# A minibinder against archaeal translation initiation factor 2 subunit beta

Target sequence: MDYDLLLDRAYSSLPDKASSGSRFEMPVVESFVQGNKTIIKNFDEITQKLRRRPEELMKYLSRELAVPMSKEGAGLVLQGKFHDRMLNEKLKRYVESYVICKECKKADTKIVGVERGVKSLVCEACGARSPVRV

Starting binder: SRYERLMRVIYRLSFYIFINEDEFSDETKRKIKEIENRIDRLVDKVEESGEEDESLMKRIVLLVFEIIQLL

In silico complex, binder last:
Amino acid sequence: MDYDLLLDRAYSSLPDKASSGSRFEMPVVESFVQGNKTIIKNFDEITQKLRRRPEELMKYLSRELAVPMSKEGAGLVLQGKFHDRMLNEKLKRYVESYVICKECKKADTKIVGVERGVKSLVCEACGARSPVRV
Amino acid sequence: SRYERLMRVIYRLSFYIFINEDEFSDETKRKIKEIENRIDRLVDKVEESGEEDESLMKRIVLLVFEIIQLL
């Protein structure tokens, strides 16, 4: 069977949305290496889909990658060469830990600061609260 | 690219599994994880080759189907 047809069949065979009824679609990092830097072209789109401030995702990525980075236009510039796959894995872990409600699995959540660096993930769909690391 | 389309399928499947993890038995989770590890190793080989090796990518798609059958 032709690869493109096989892939199309796999895509159409993927299960429907989760039983939670979530309308959330996981964003995908689109990046390229330029010299000794990596440019995430769609950084604004990612943060908008996650409903998070760019600074929050930048803080997470800075901690995970341990390199300087700066916001430039709609994109993010990372010092260093990083493959799309690695960046998507980091984004996946961010979404799983800081965006998806642990109880209802919907993405309608926010991070609220309560005090002394302690933060909570608050679900606006079901009202669940859970602690998250700063 | 054809590799990017494959990776998007893998990402979407992975997210579905995460969202529905509470509905899977421990045995099913173990089987999925084993297949995911096999997928990861093949993806490493595609990336190491520097070419879109169709034979390797077909093998990855077949493993994706194996996971789908467990769902």

The structures and binding effects described here, however plausible, are computed predictions and have not been measured.

## Helix 1 and the edges of the site

Now, when it comes to Y11→M and R12→E in the binder's first helix, predicted binding gets better. The tyrosine rests on target V28 and N88; methionine keeps both and also reaches M26, plausibly because a flexible chain fits this partly hydrophobic surface. Glutamate gives up the arginine's hydrogen bond to target Y11 and only grazes L14. Neither substitution can be credited alone, and both enter the reference, the best design so far.

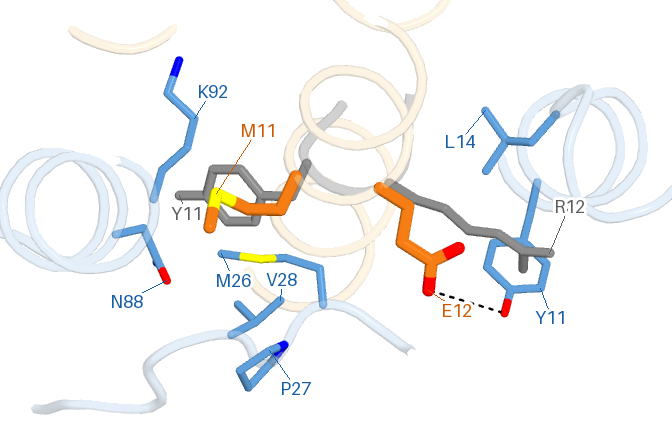
Y11→M and R12→E near target Y11, L14, M26, V28 and N88, with old side chains gray, new ones orange and target residues blue. Throughout, dashed lines are the polar contacts of just the one model drawn; the text counts only contacts that most of the models share.

E4→M with F18→W appears inconsequential for predicted binding. Methionine replaces a negative charge close to target E30 and D84 with packing against E30, while tryptophan covers the same target E96 and I100 as phenylalanine. Relieving the repulsion brings no evident gain here, and the reference stays.

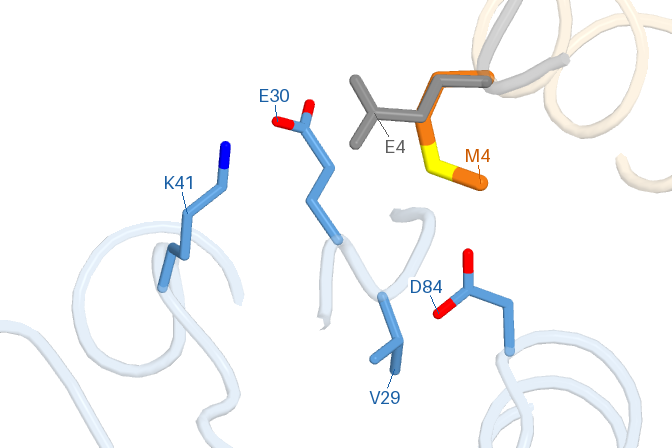
E4→M beside target E30, K41 and D84.

For the variant with Y16→V, I19→E and E54→W, binding probably deteriorates sharply. In the reference, these positions touch target P15, K105 and Y3, respectively. The variant cannot be placed reliably on the target, so there are no new contacts to identify a culprit. It is dropped.

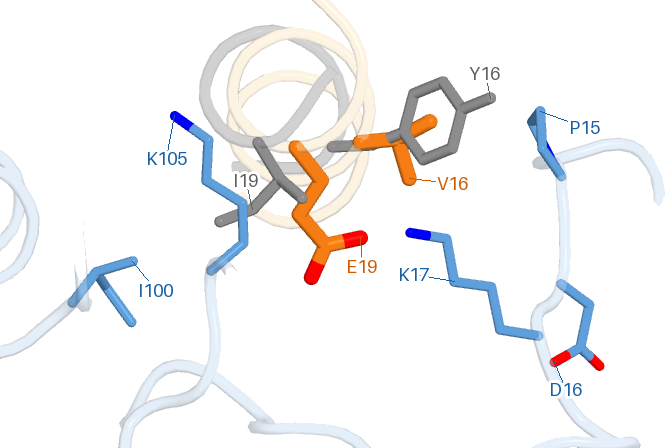
Y16→V and I19→E near target P15, I100 and K105.

With R2→H and E47→Q, predicted binding stays about where it was. Histidine keeps the contacts with target Y3 and replaces the salt bridge to D4 with a hydrogen bond. In helix 2, glutamine remains on target H83 but lets go of R85. Neither charge seems essential, and the reference is unchanged.

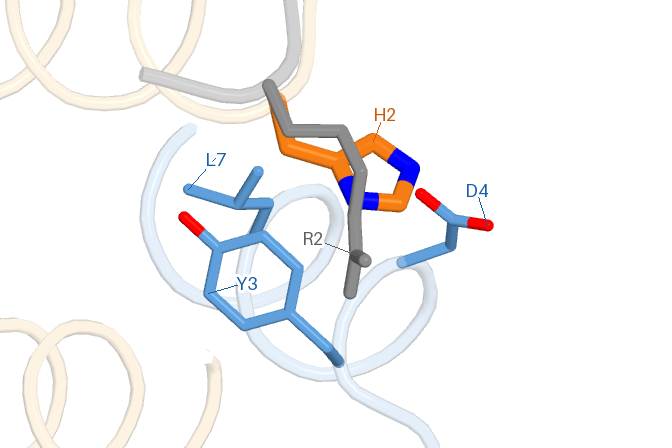
R2→H beside target Y3 and D4.

## The target's N-terminal helix

V9→L with D44→F appears beneficial to predicted binding. Valine touches target L7 and Y11; the longer leucine adds A10 and L14, along with a backbone hydrogen bond to Y11. Binder D44 has no persistent partner, and phenylalanine merely brushes target R85. Better filling of the hydrophobic face by leucine is the likelier explanation, though it is not tested alone. This design becomes the reference.

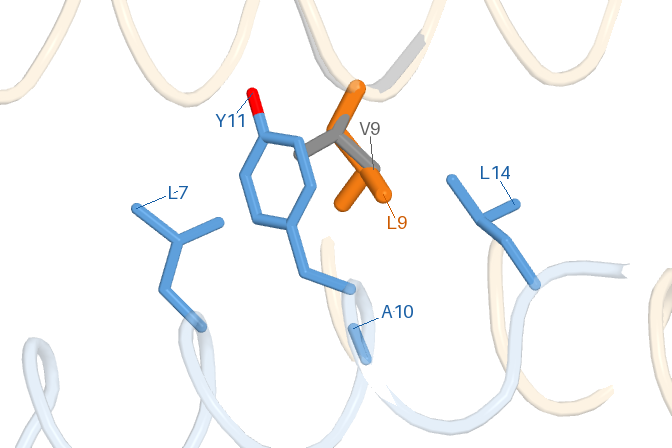
V9→L among target L7, A10, Y11 and L14.

For the E47→Y, K58→A and V61→D variant, modelled binding deteriorates severely. Tyrosine keeps target H83 but loses the glutamate's hydrogen bonds to the D84 and R85 backbone. In helix 3, alanine retains target Y3 while losing L6 and the hydrogen bond to the M1 backbone. Aspartate loses the valine's contact with target L7 and puts a charge against L6, which is probably costly on so oily a surface. None is kept.

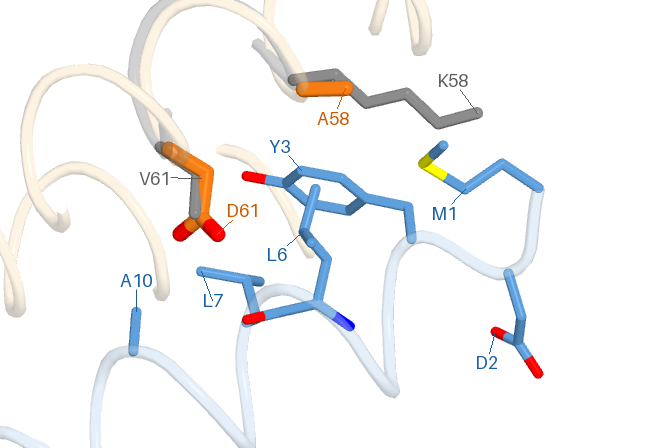
V61→D and K58→A near target M1, Y3, L6 and L7.

When it comes to R5→K and K58→P, predicted binding gets worse. Lysine at binder position 5 holds target L7 and Y11 but misses the arginine's salt bridge to D8. Proline keeps only target Y3, abandoning M1 and L6, and may also distort helix 3 because it lacks a backbone NH. The reference stands.

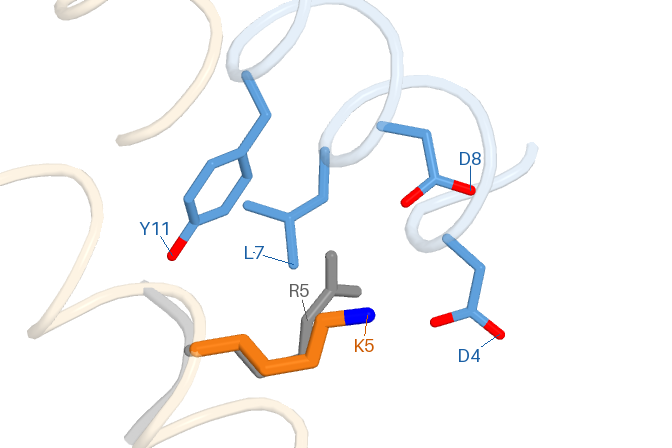
R5→K beside target L7, D8 and Y11.

The combination of R2→I, Y3→R and L9→W appears highly detrimental to predicted binding. Isoleucine still touches target Y3 but loses the hydrogen bond there and the salt bridge to D4. Arginine turns packing on target D84 into a salt bridge. Tryptophan leaves target A10 and L14 for D8, while binder R5 loses L7, D8 and Y11. The large ring may be crowding its neighbour out, and the design is rejected.

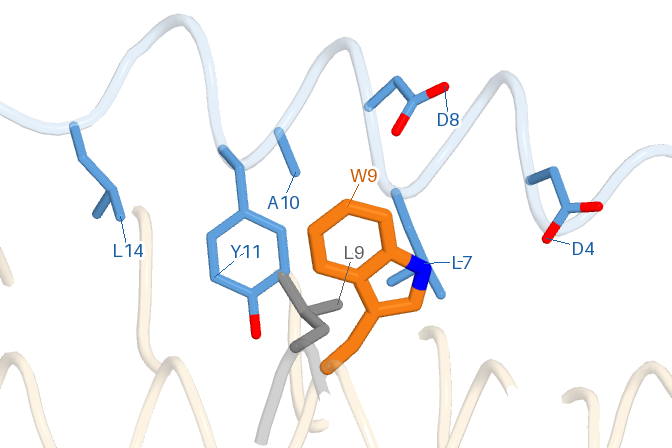
L9→W near target L7, D8, A10, Y11 and L14.

## Charged margins and the F24–I100 patch

For the variant with S14→D and M57→I, binding probably falls a long way. Serine scarcely reaches target K92; aspartate forms a salt bridge with it but also lies near the like charge of E89. Isoleucine touches target Y3, as methionine does. Repulsion or the fit of a branched side chain in helix 3 could be responsible, and neither substitution is kept.

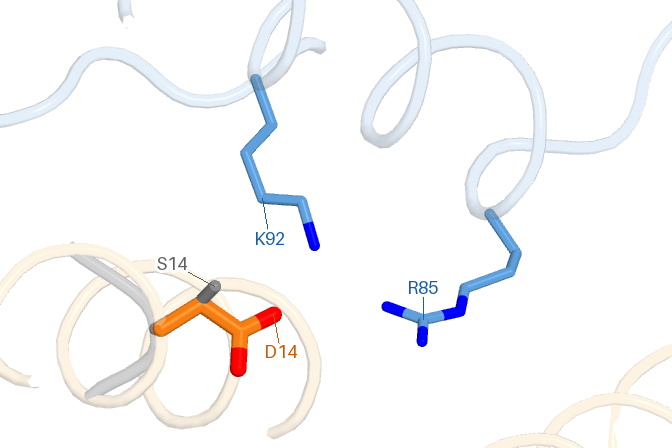
S14→D beside target R85 and K92.

Now, with R5→K and I68→L, predicted binding holds about steady. This time lysine preserves the arginine's contacts, including the salt bridge to target D8, and leucine covers target S13 and L14 just as isoleucine does. The reference stays, but tolerance of lysine here points to K58→P as the likelier cause of the earlier loss.

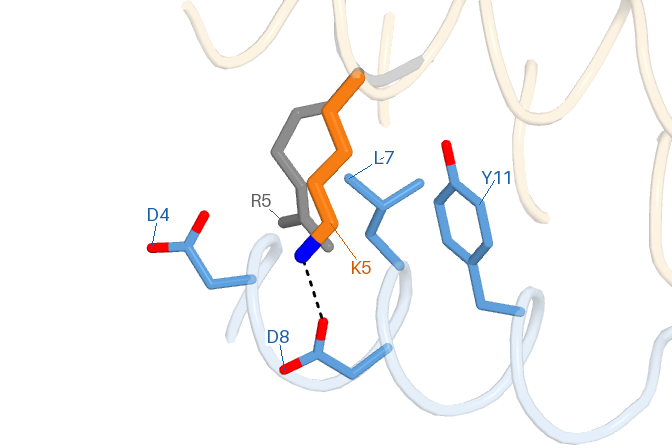
R5→K near target D4, L7, D8 and Y11.

E4→D with L13→R appears detrimental to predicted binding. In the current reference, binder E4 offsets its proximity to target E30 with a salt bridge to K41. The shorter aspartate loses that bridge and sits near both E30 and D84. Arginine still touches target L14, but brings a charge to a hydrophobic contact. Either could hurt, and both are discarded.

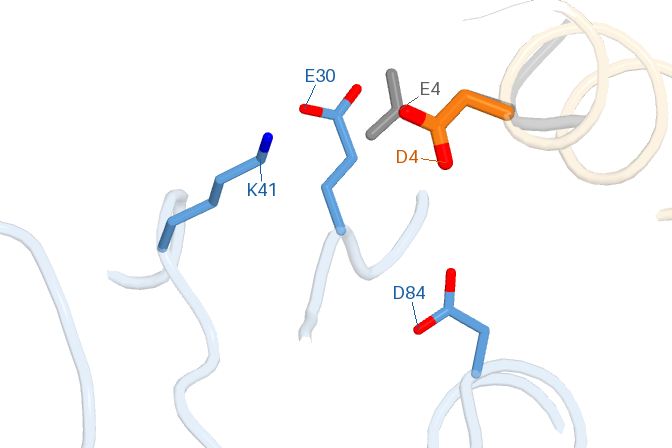
E4→D among target E30, K41 and D84.

For the F15→W and M57→W variant, binding is expected to deteriorate greatly. Binder F15 lies on target F24, M26 and I100, and tryptophan adds V95. The other tryptophan keeps the methionine's contact with target Y3. These contacts do not explain the drop, although the extra bulk may shift the binder, whose R2 loses its backbone hydrogen bond to target Y3. The reference stands.

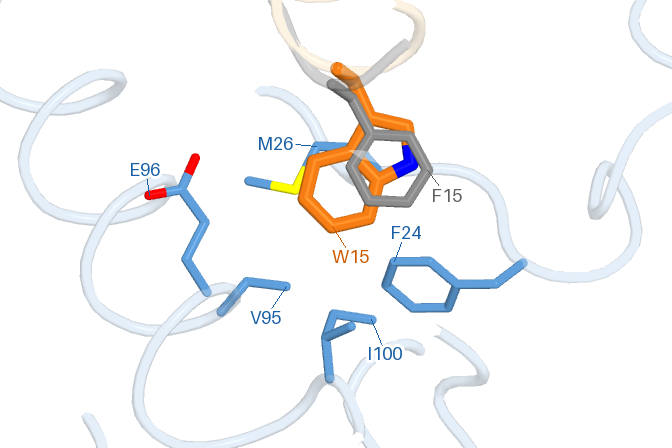
F15→W against target F24, M26, V95 and I100.

As for R2→K, F15→Y and E47→Q, predicted binding stays roughly where it was. Lysine reproduces the arginine's contacts with target Y3 and D4. Tyrosine keeps the phenylalanine's hydrophobic patch and adds target K17. Glutamine again loses target R85, while holding H83 and hydrogen-bonding to D84. These conservative substitutions seem tolerated, but are not carried forward.

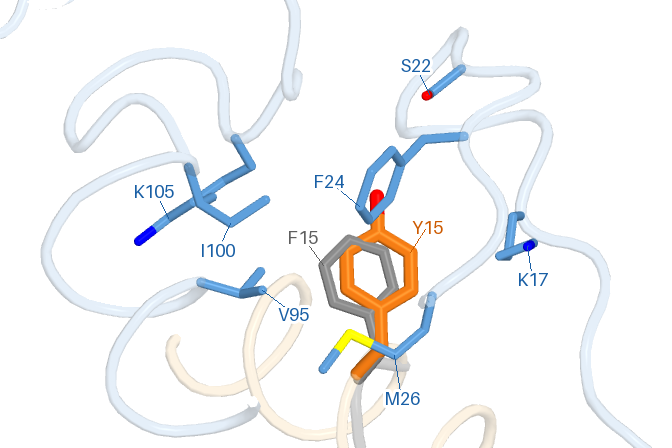
F15→Y near target K17, F24, M26 and I100.

R2→K, I19→W and I68→D together appear very damaging to predicted binding. No dependable model of the complex emerges. Since lysine was just tolerated, suspicion falls on the bulky tryptophan replacing an isoleucine beside target K105, or on the aspartate replacing one against S13 and L14. The design is set aside.

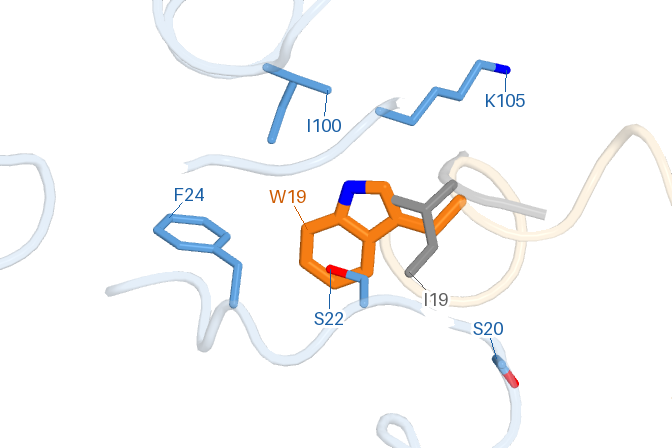
I19→W near target F24, I100 and K105.

## Around target Y3 and R85

For the F18→Y and V61→I variant, binding probably persists much as before. Tyrosine keeps target E96 and I100, so this site seems indifferent to which aromatic ring it receives. Isoleucine adds target Y3 to the valine's L6 and L7, but binder L62 loses target L6, perhaps offsetting the gain. The reference is unchanged.

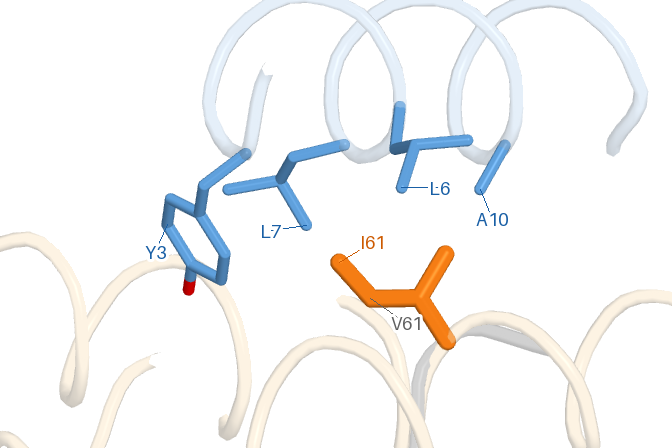
V61→I beside target Y3, L6 and L7.

When it comes to L6→D and L71→T, predicted binding gets worse. Binder L6 only skims target Y3 and L7; aspartate hydrogen-bonds to Y3 but introduces charge beside the hydrophobic face. At the binder's C-terminus, threonine nearly loses the leucine's contact with target P15. The new hydrogen bond apparently does not repay the loss of nonpolar surface, and neither substitution is kept.

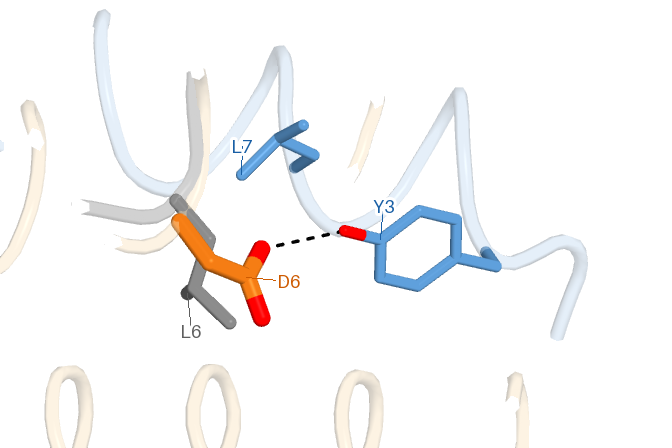
L6→D beside target Y3 and L7.

R2→H with R5→I appears detrimental to predicted binding. Histidine again trades the salt bridge to target D4 for a hydrogen bond. Isoleucine packs against target L7 and Y11 but cannot pair with D8 as arginine does. Histidine was tolerated before, so the likelier problem is R5→I, or removing both positive charges from this acidic stretch. The reference stays.

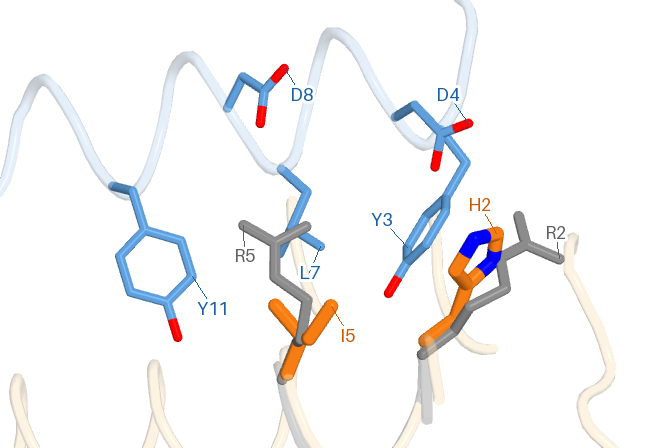
R5→I and R2→H near target Y3, D4, L7, D8 and Y11.

For the variant with E4→M, S14→E and V43→T, binding probably improves. Methionine packs on target E30, shedding both the repulsion there and the salt bridge to K41. Glutamate replaces the serine's faint contact with salt bridges to target R85 and K92, and threonine keeps the valine's place on R85. E4→M brought no gain earlier, so S14→E is the leading candidate, though it is not isolated. Its extra length may let it pair with both basic residues while avoiding target E89, which aspartate did not. All three substitutions are kept.

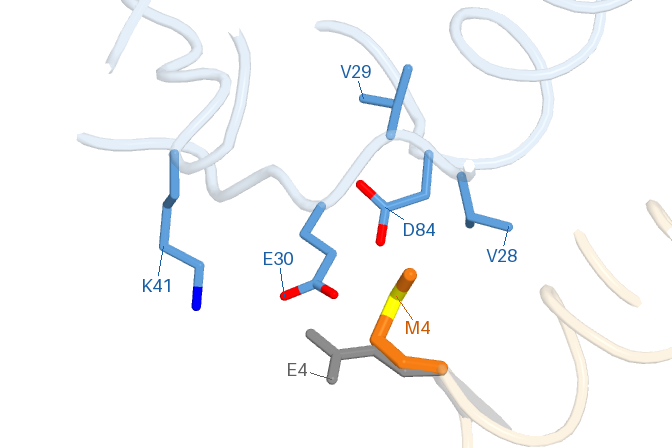
E4→M near target V28, E30, K41 and D84.

## The whole interface

The best design overall carries E4→M, V9→L, Y11→M, R12→E, S14→E, V43→T and D44→F. It is predicted to bind far better than the start, with a confidently modelled interface.

Final binder: SRYMRLMRLIMELEFYIFINEDEFSDETKRKIKEIENRIDRLTFKVEESGEEDESLMKRIVLLVFEIIQLL

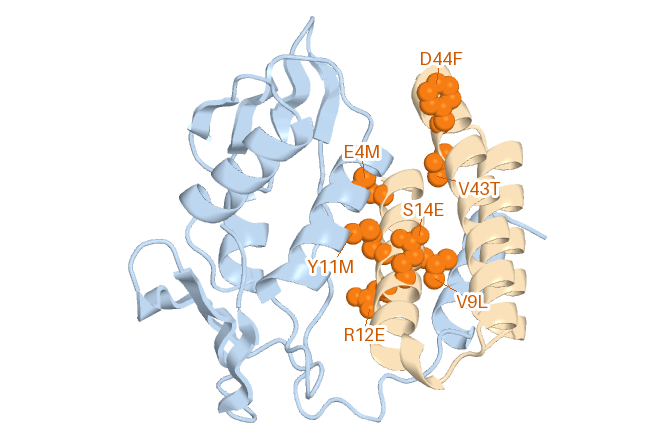
The final complex, with the target pale blue, the binder pale orange and side chains that differ from the start shown as orange spheres.

The predictions favor moderately sized hydrophobic side chains along the target's N-terminal helix, from Y3 to L14. That means leucine at binder position 9, valine or isoleucine at 61 and isoleucine or leucine at 68, alongside M57 and F65. Binder M11 suits target M26 and V28. Position 15 takes phenylalanine or tyrosine against target F24, M26 and I100, while 18 accepts any of the aromatic rings tried.

Around this core, the models favor charges that reach complementary partners: arginine or lysine at binder position 5 for target D8, glutamate at 12 for K17, and glutamate at 14 for R85 and K92. Binder K58 is worth keeping for target M1 and L6, whereas positions 2 and 47 tolerate some polar alternatives.

The choices to avoid are less certain, because each came with other substitutions. The predictions disfavor aspartate at the hydrophobic binder positions 6, 61 and 68, or near target acids at 4 and 14. They also disfavor tryptophan at 9, 15 or 19, proline at 58, and the replacements tried for M57.